The target is a DUF6292 domain-containing protein.

Target sequence: MVRMDELTVGLAGYVQAVAEQVGVPPEGTEFEVSDTATAYLGLAEGAGRDLMLLWNEVHGWSIAVETDPTEPPVVLAQLGVSLVPPPRAVARFVEDVLAGRRGSDRPAVDDGRDALTARLRPYVRDRD

Starting binder: SPYIRKRLLFYRDYVEYDKDGNEIPIMVKIYLVEDKDGNERKVKIKRTEHNGVVTIEETPLPQ

This is the structural model for those sequences.
Amino acid sequence: MVRMDELTVGLAGYVQAVAEQVGVPPEGTEFEVSDTATAYLGLAEGAGRDLMLLWNEVHGWSIAVETDPTEPPVVLAQLGVSLVPPPRAVARFVEDVLAGRRGSDRPAVDDGRDALTARLRPYVRDRD
Amino acid sequence: SPYIRKRLLFYRDYVEYDKDGNEIPIMVKIYLVEDKDGNERKVKIKRTEHNGVVTIEETPLPQ
């Protein structure tokens, strides 16, 4: 059996679960697994602000704001703690930042792809 | 933002590695661009930094 993309399937499910908690429709989300696994959720908050909820396998979740199109966005806050916190904890993080409460600047701890895959396994689509 | 309406639809950053193990930071954005006539299209911007050299690529995307 080819076990392709267990990380990919798990991340897809996790991103969807987070999107549901934060109120972002599927078309506002994207993820990719390459040399680095990453995810993006577009937050439609605040007039004139292009906010985004970002995830990567090195630093975990963060909220950032768009600046110059050719420059990286400015990170406003890091969730920290874990690479794969419960979706509701991510939603609370978003709520706190949008309410003006400052989050942590400490990124999550990366302990390798095998551990990440294991943390994401609960989000793998079950038996269809 | 400029008079051309732009809306960020997608962002990711990640790192690739060259054959010598040097990091190649990459940033990808997709914008929805609208001109004054209301015509919309998607534009991908890719920023690559390799050995201190920054490259910006702008690519139109299918609708």

All structures and binding effects described here are predictions; none has been measured.

## Candidate 1: Y17R and M27E

Problem: If the binder carried Y17R and M27E, would its predicted binding strengthen?

Solution: No, it is predicted to weaken, so the starting design remains the template, the best design so far. In the binder, Y17 on strand 1 has no steady partner, while M27 on strand 2 rests against target E71 and P72. The candidate has no reliable pose. A glutamate beside target E71 may be repelled, but neither mutation is tested alone.

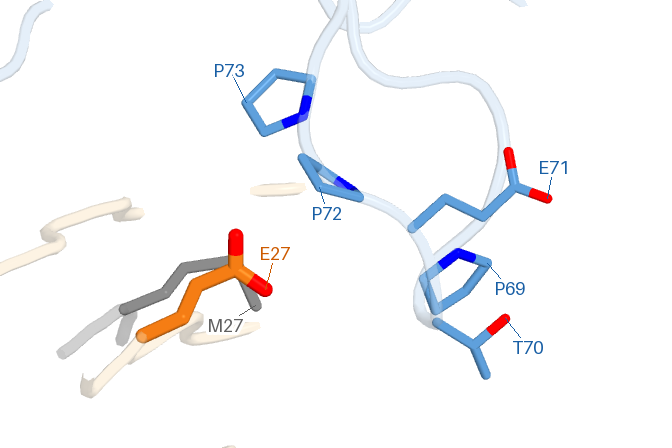
M27E near target E71 and P72, with the old side chain gray, the new one orange and target residues blue. Each close-up shows one of several predicted models, with close polar atoms joined by dashes; only those that persist from model to model count as bonds in the text.

## Candidate 2: L8Y and Y31M

Problem: With L8Y and Y31M, is modelled binding tightened or loosened?

Solution: Loosened, by the look of the prediction. The template's L8, on strand 1, touches target M52; its Y31, on strand 2, hydrogen-bonds to target E66 and leans on P69. Tyrosine adds bulk and methionine lacks a hydroxyl, so either could matter, but the new pose is uncertain. The template stays.

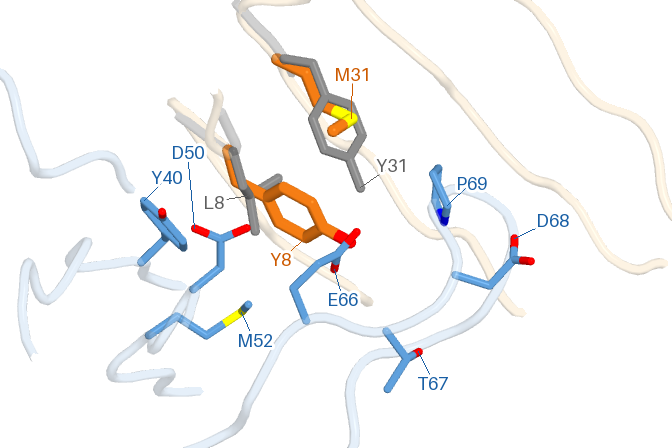
L8Y and Y31M laid onto the template's pose, near target M52, E66 and P69.

## Candidate 3: F10R

Problem: Is predicted binding gained or reduced with F10R?

Solution: Neither; it is about unchanged, and the template stays. This strand 1 position trades contact with target E30 for a salt bridge to E32, while binder R12 loses its own bridge to that glutamate. One charge pair seems simply to replace another.

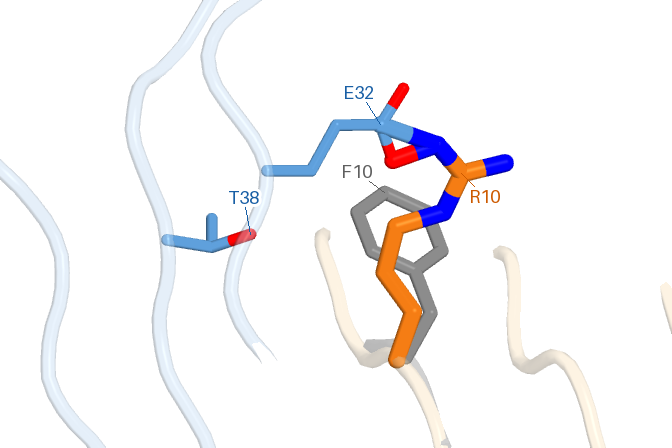
F10R near target E32 and T38, with the old binder laid onto the new pose.

## Candidate 4: Y14R

Problem: How should Y14R rank against the template in predicted binding?

Solution: About level, so it is not kept. On strand 1, tyrosine grazes target T36, and arginine only brushes S34, D35 and T36. The new charge probably sits too far out to pair usefully with target D35.

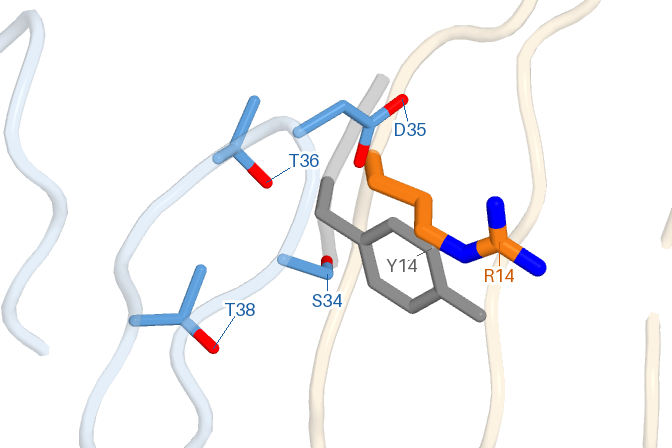
Y14R near target S34, D35 and T36.

## Candidate 5: F10H

Problem: Would F10H strengthen modelled binding?

Solution: No, it is predicted to stay about the same, and F10 remains. Histidine lies against target E30 as phenylalanine does, suggesting that a smaller, more polar ring serves equally well.

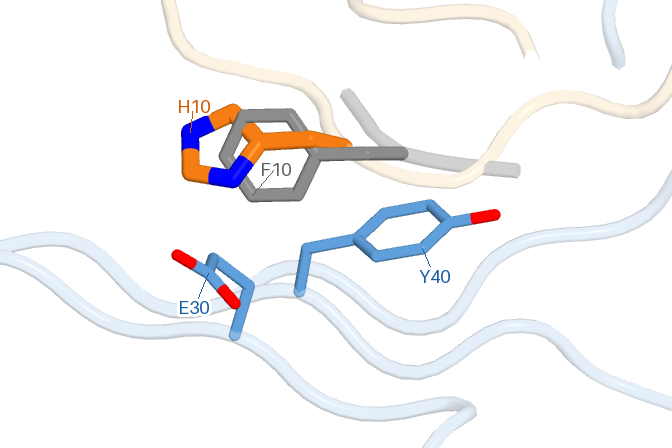
F10H near target E30 and Y40.

## Candidate 6: K29V

Problem: Does K29V tighten or loosen predicted binding?

Solution: It appears to loosen it greatly, so K29 stays. This strand 2 lysine forms a salt bridge with target E66, lies along P69 and hydrogen-bonds to the backbone of D68, P69 and E71. The candidate cannot be placed with confidence, probably because short, nonpolar valine offers that loop's oxygens no partner.

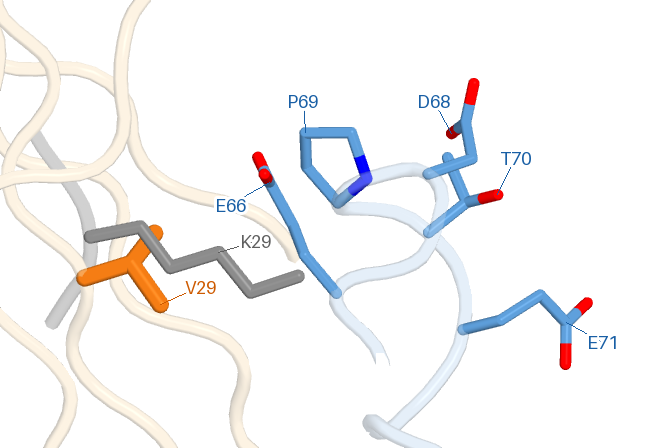
K29V near target E66, D68, P69 and E71.

## Candidate 7: V15I

Problem: Is computed binding gained or reduced with V15I?

Solution: Neither, to any clear degree, and the template stays. Both side chains at this strand 1 position lack steady target contact, so the extra carbon presumably has nothing to engage.

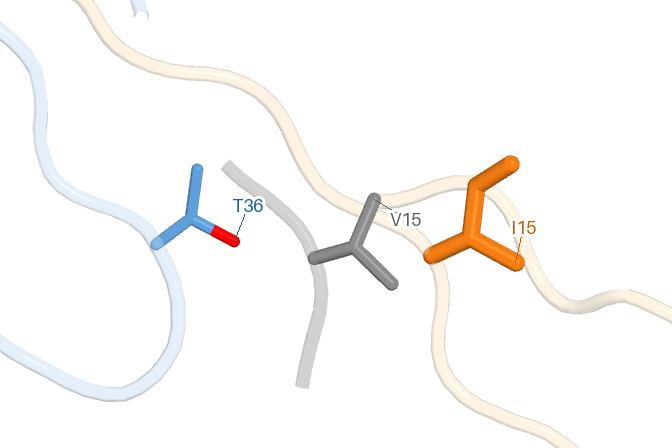
V15I shown with target T36.

## Candidate 8: F10L

Problem: Where does F10L rank against the template in predicted binding?

Solution: Roughly level, and it is not adopted. Leucine preserves the contact with target E30. With arginine and histidine also tolerated, binder position 10 seems undemanding.

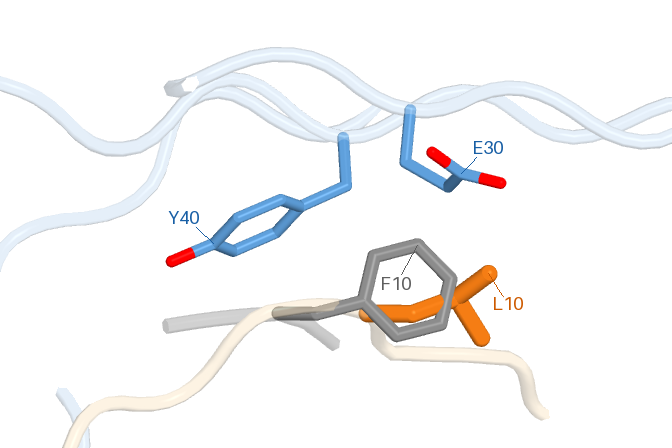
F10L near target E30 and Y40.

## Candidate 9: R12K

Problem: If the binder carried R12K, would its predicted binding get stronger?

Solution: Yes, it is expected to, and this becomes the template. On strand 1, lysine keeps the salt bridge to target E32 and the packing against E32 and T38, but gives up arginine's hydrogen bonds to S34, T38 and the T36 backbone. The contacts do not explain the gain, though they suggest those bonds are dispensable.

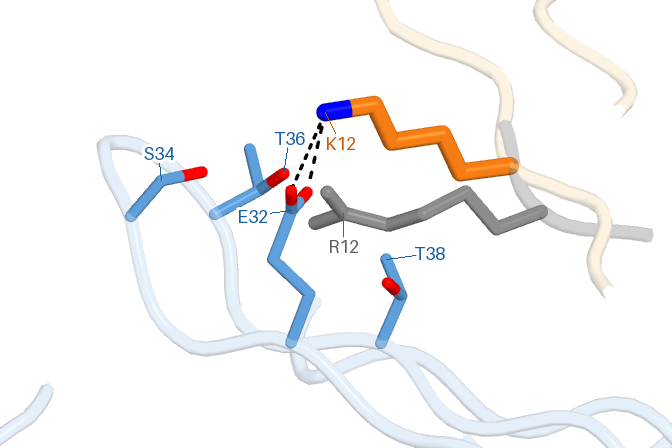
R12K near target E32, S34, T36 and T38.

## Candidate 10: R47S

Problem: With R47S, is modelled binding tightened or loosened?

Solution: Seemingly neither, so R47 stays. From strand 3, arginine hydrogen-bonds to the target's T70 backbone, pairs with E71 and touches P72. Serine loses all this, and binder K29 and Y31 lose their polar links to target E66. New packing, of binder L8 against target E66 and binder Y11 against target Y40, may compensate.

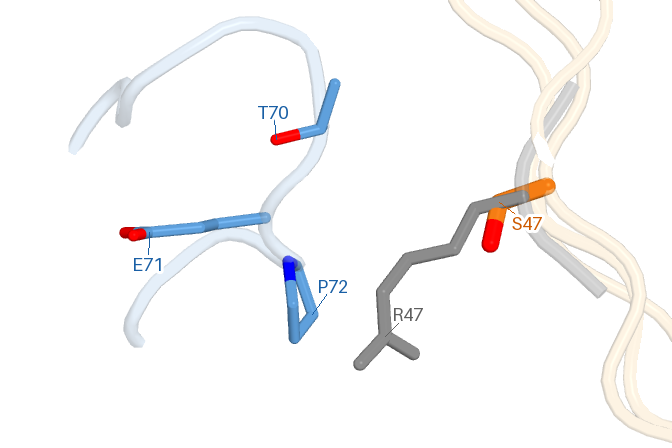
R47S near target T70, E71 and P72.

## Candidate 11: L9F and K29G

Problem: Is predicted binding gained or reduced with L9F and K29G?

Solution: Sharply reduced, and both are dropped. Binder L9, on strand 1, only skims target E30 and Y40, whereas glycine removes the whole side chain with which K29 holds the target loop. No trustworthy pose emerges. Given K29V, the missing lysine is a plausible cause, though L9F may contribute.

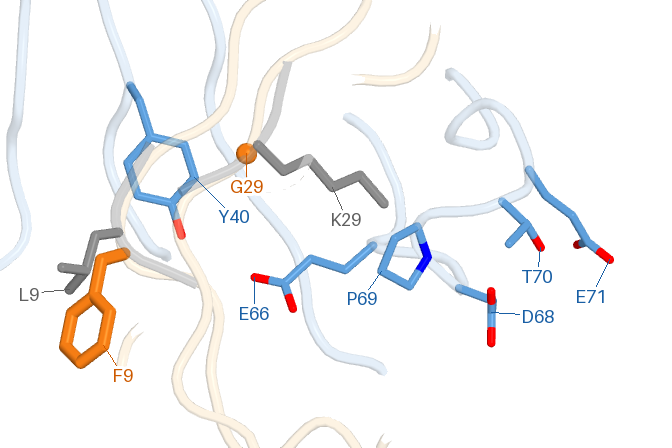
K29G and L9F with target Y40, E66, D68, P69 and E71.

## Candidate 12: Y11L and K29N

Problem: How should a candidate with Y11L and K29N rank in predicted binding?

Solution: Far below the template, which stays. Binder Y11, on strand 1, sets its ring against target L54 and P73. Leucine may cover that patch less well, and asparagine lacks lysine's reach and charge. The pose is uncertain, and the two effects cannot be separated.

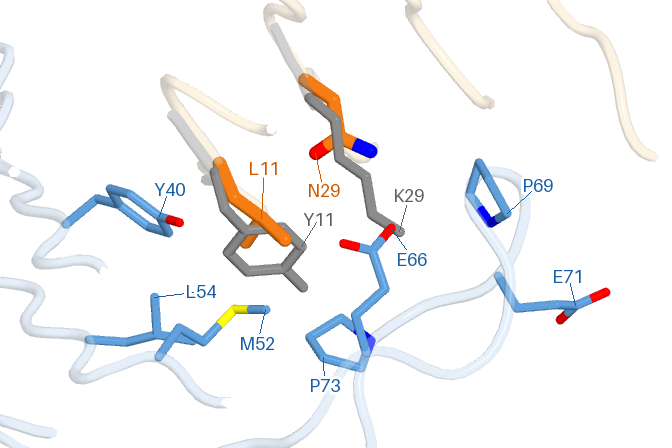
K29N and Y11L laid onto the template's pose, near target L54, E66, P69 and P73.

## Candidate 13: K6L and I45V

Problem: Would K6L and I45V together strengthen modelled binding?

Solution: Yes, it is predicted to strengthen, and both join R12K in the template. Binder positions 6, on strand 1, and 45, on strand 3, only graze target P69 before and after. Elsewhere, binder Y11 gains contact with target Y40. The benefit may therefore be indirect, and neither mutation can be credited alone.

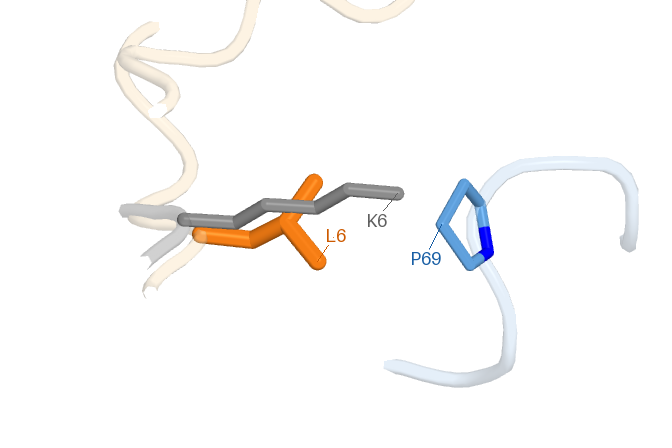
K6L near target P69.

## Candidate 14: L9P

Problem: With L9P, is predicted binding tightened or loosened?

Solution: Much loosened, by the look of it, so L9 stays. Proline meets target Y40 more fully than leucine does, but binder F10 loses target E30 and Y40, and binder Y11 loses Y40 too. Proline restricts the backbone and lacks an amide hydrogen, so it probably distorts strand 1.

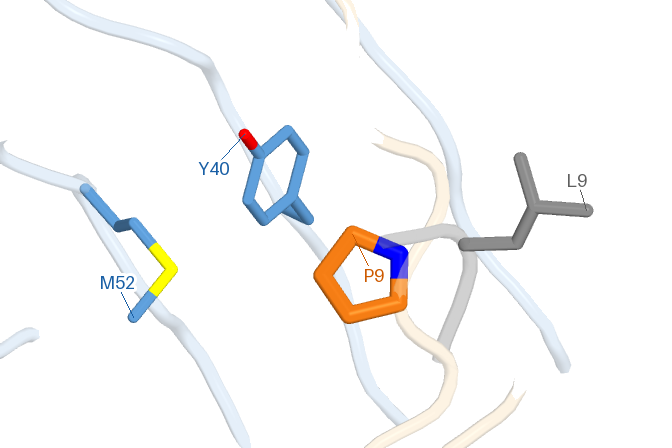
L9P near target Y40 and M52, with the old binder laid onto the new pose.

## Candidate 15: L8Y

Problem: Is computed binding gained or reduced with L8Y alone?

Solution: Greatly reduced, and the template keeps L8. Tyrosine retains the backbone hydrogen bond to target Y40 and the packing against Y40, M52 and E66, even adding a hydrogen bond to the T67 backbone. These contacts do not account for the loss. The larger ring may fit poorly, which would also agree with candidate 2.

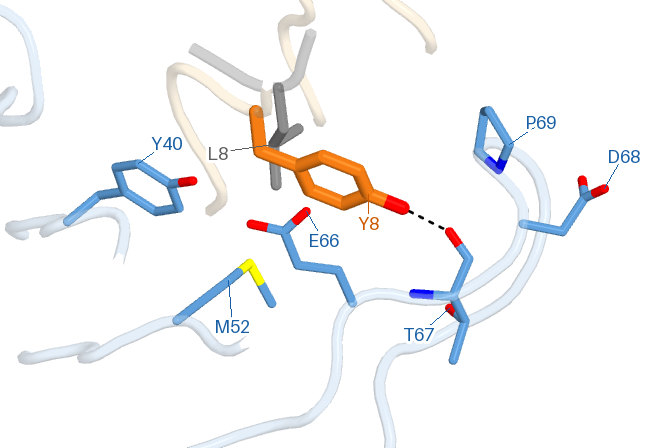
L8Y near target Y40, M52, E66 and T67.

## Candidate 16: R5Y

Problem: How should R5Y rank against the template in predicted binding?

Solution: Above it, and the mutation is kept. Arginine at this strand 1 position has no steady target partner, whereas tyrosine settles against target P69. Aromatic rings pack well against proline, which plausibly explains the gain.

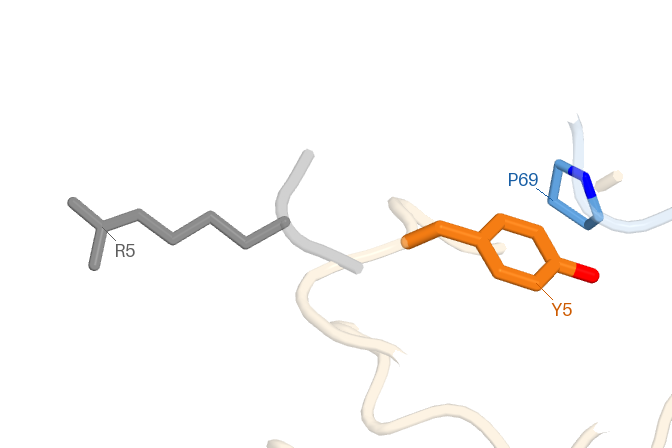
R5Y near target P69, with the old binder laid onto the new pose.

## What the target wants

The best design is candidate 16, which carries R5Y, K6L, R12K and I45V and ranks far above the start in predicted binding.

Its sequence: SPYIYLRLLFYKDYVEYDKDGNEIPIMVKIYLVEDKDGNERKVKVKRTEHNGVVTIEETPLPQ

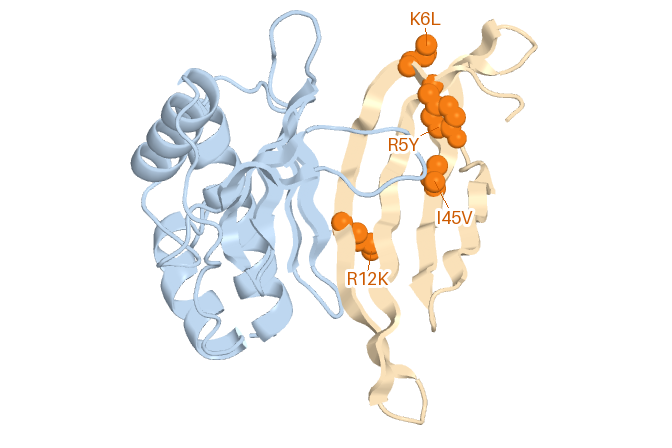
The final complex, with the target pale blue, the binder pale orange and side chains changed from the start as orange spheres.

The predictions favor a binder that surrounds the target loop from E66 to P73. Binder position 29 appears to need lysine, whose amine reaches the loop's backbone; its salt bridge to target E66 is absent from the confidently modelled final interface. Around it, binder Y5 and Y31 set aromatic rings against target P69, binder M27 offers a nonpolar surface to target E71 and P72, and binder V45, R47 and I56 meet target T70.

Along strand 1, the predictions favor leucine at 8 against target Y40 and M52, and lysine at 12 paired with target E32. Tyrosine at 11 covers target Y40, L54 and P73, though it is never varied alone. Position 10 accepts varied side chains.

They argue against replacing binder K29 with a short, uncharged residue, enlarging L8 to tyrosine or putting proline at position 9, and, less certainly, against an acidic side chain at 27.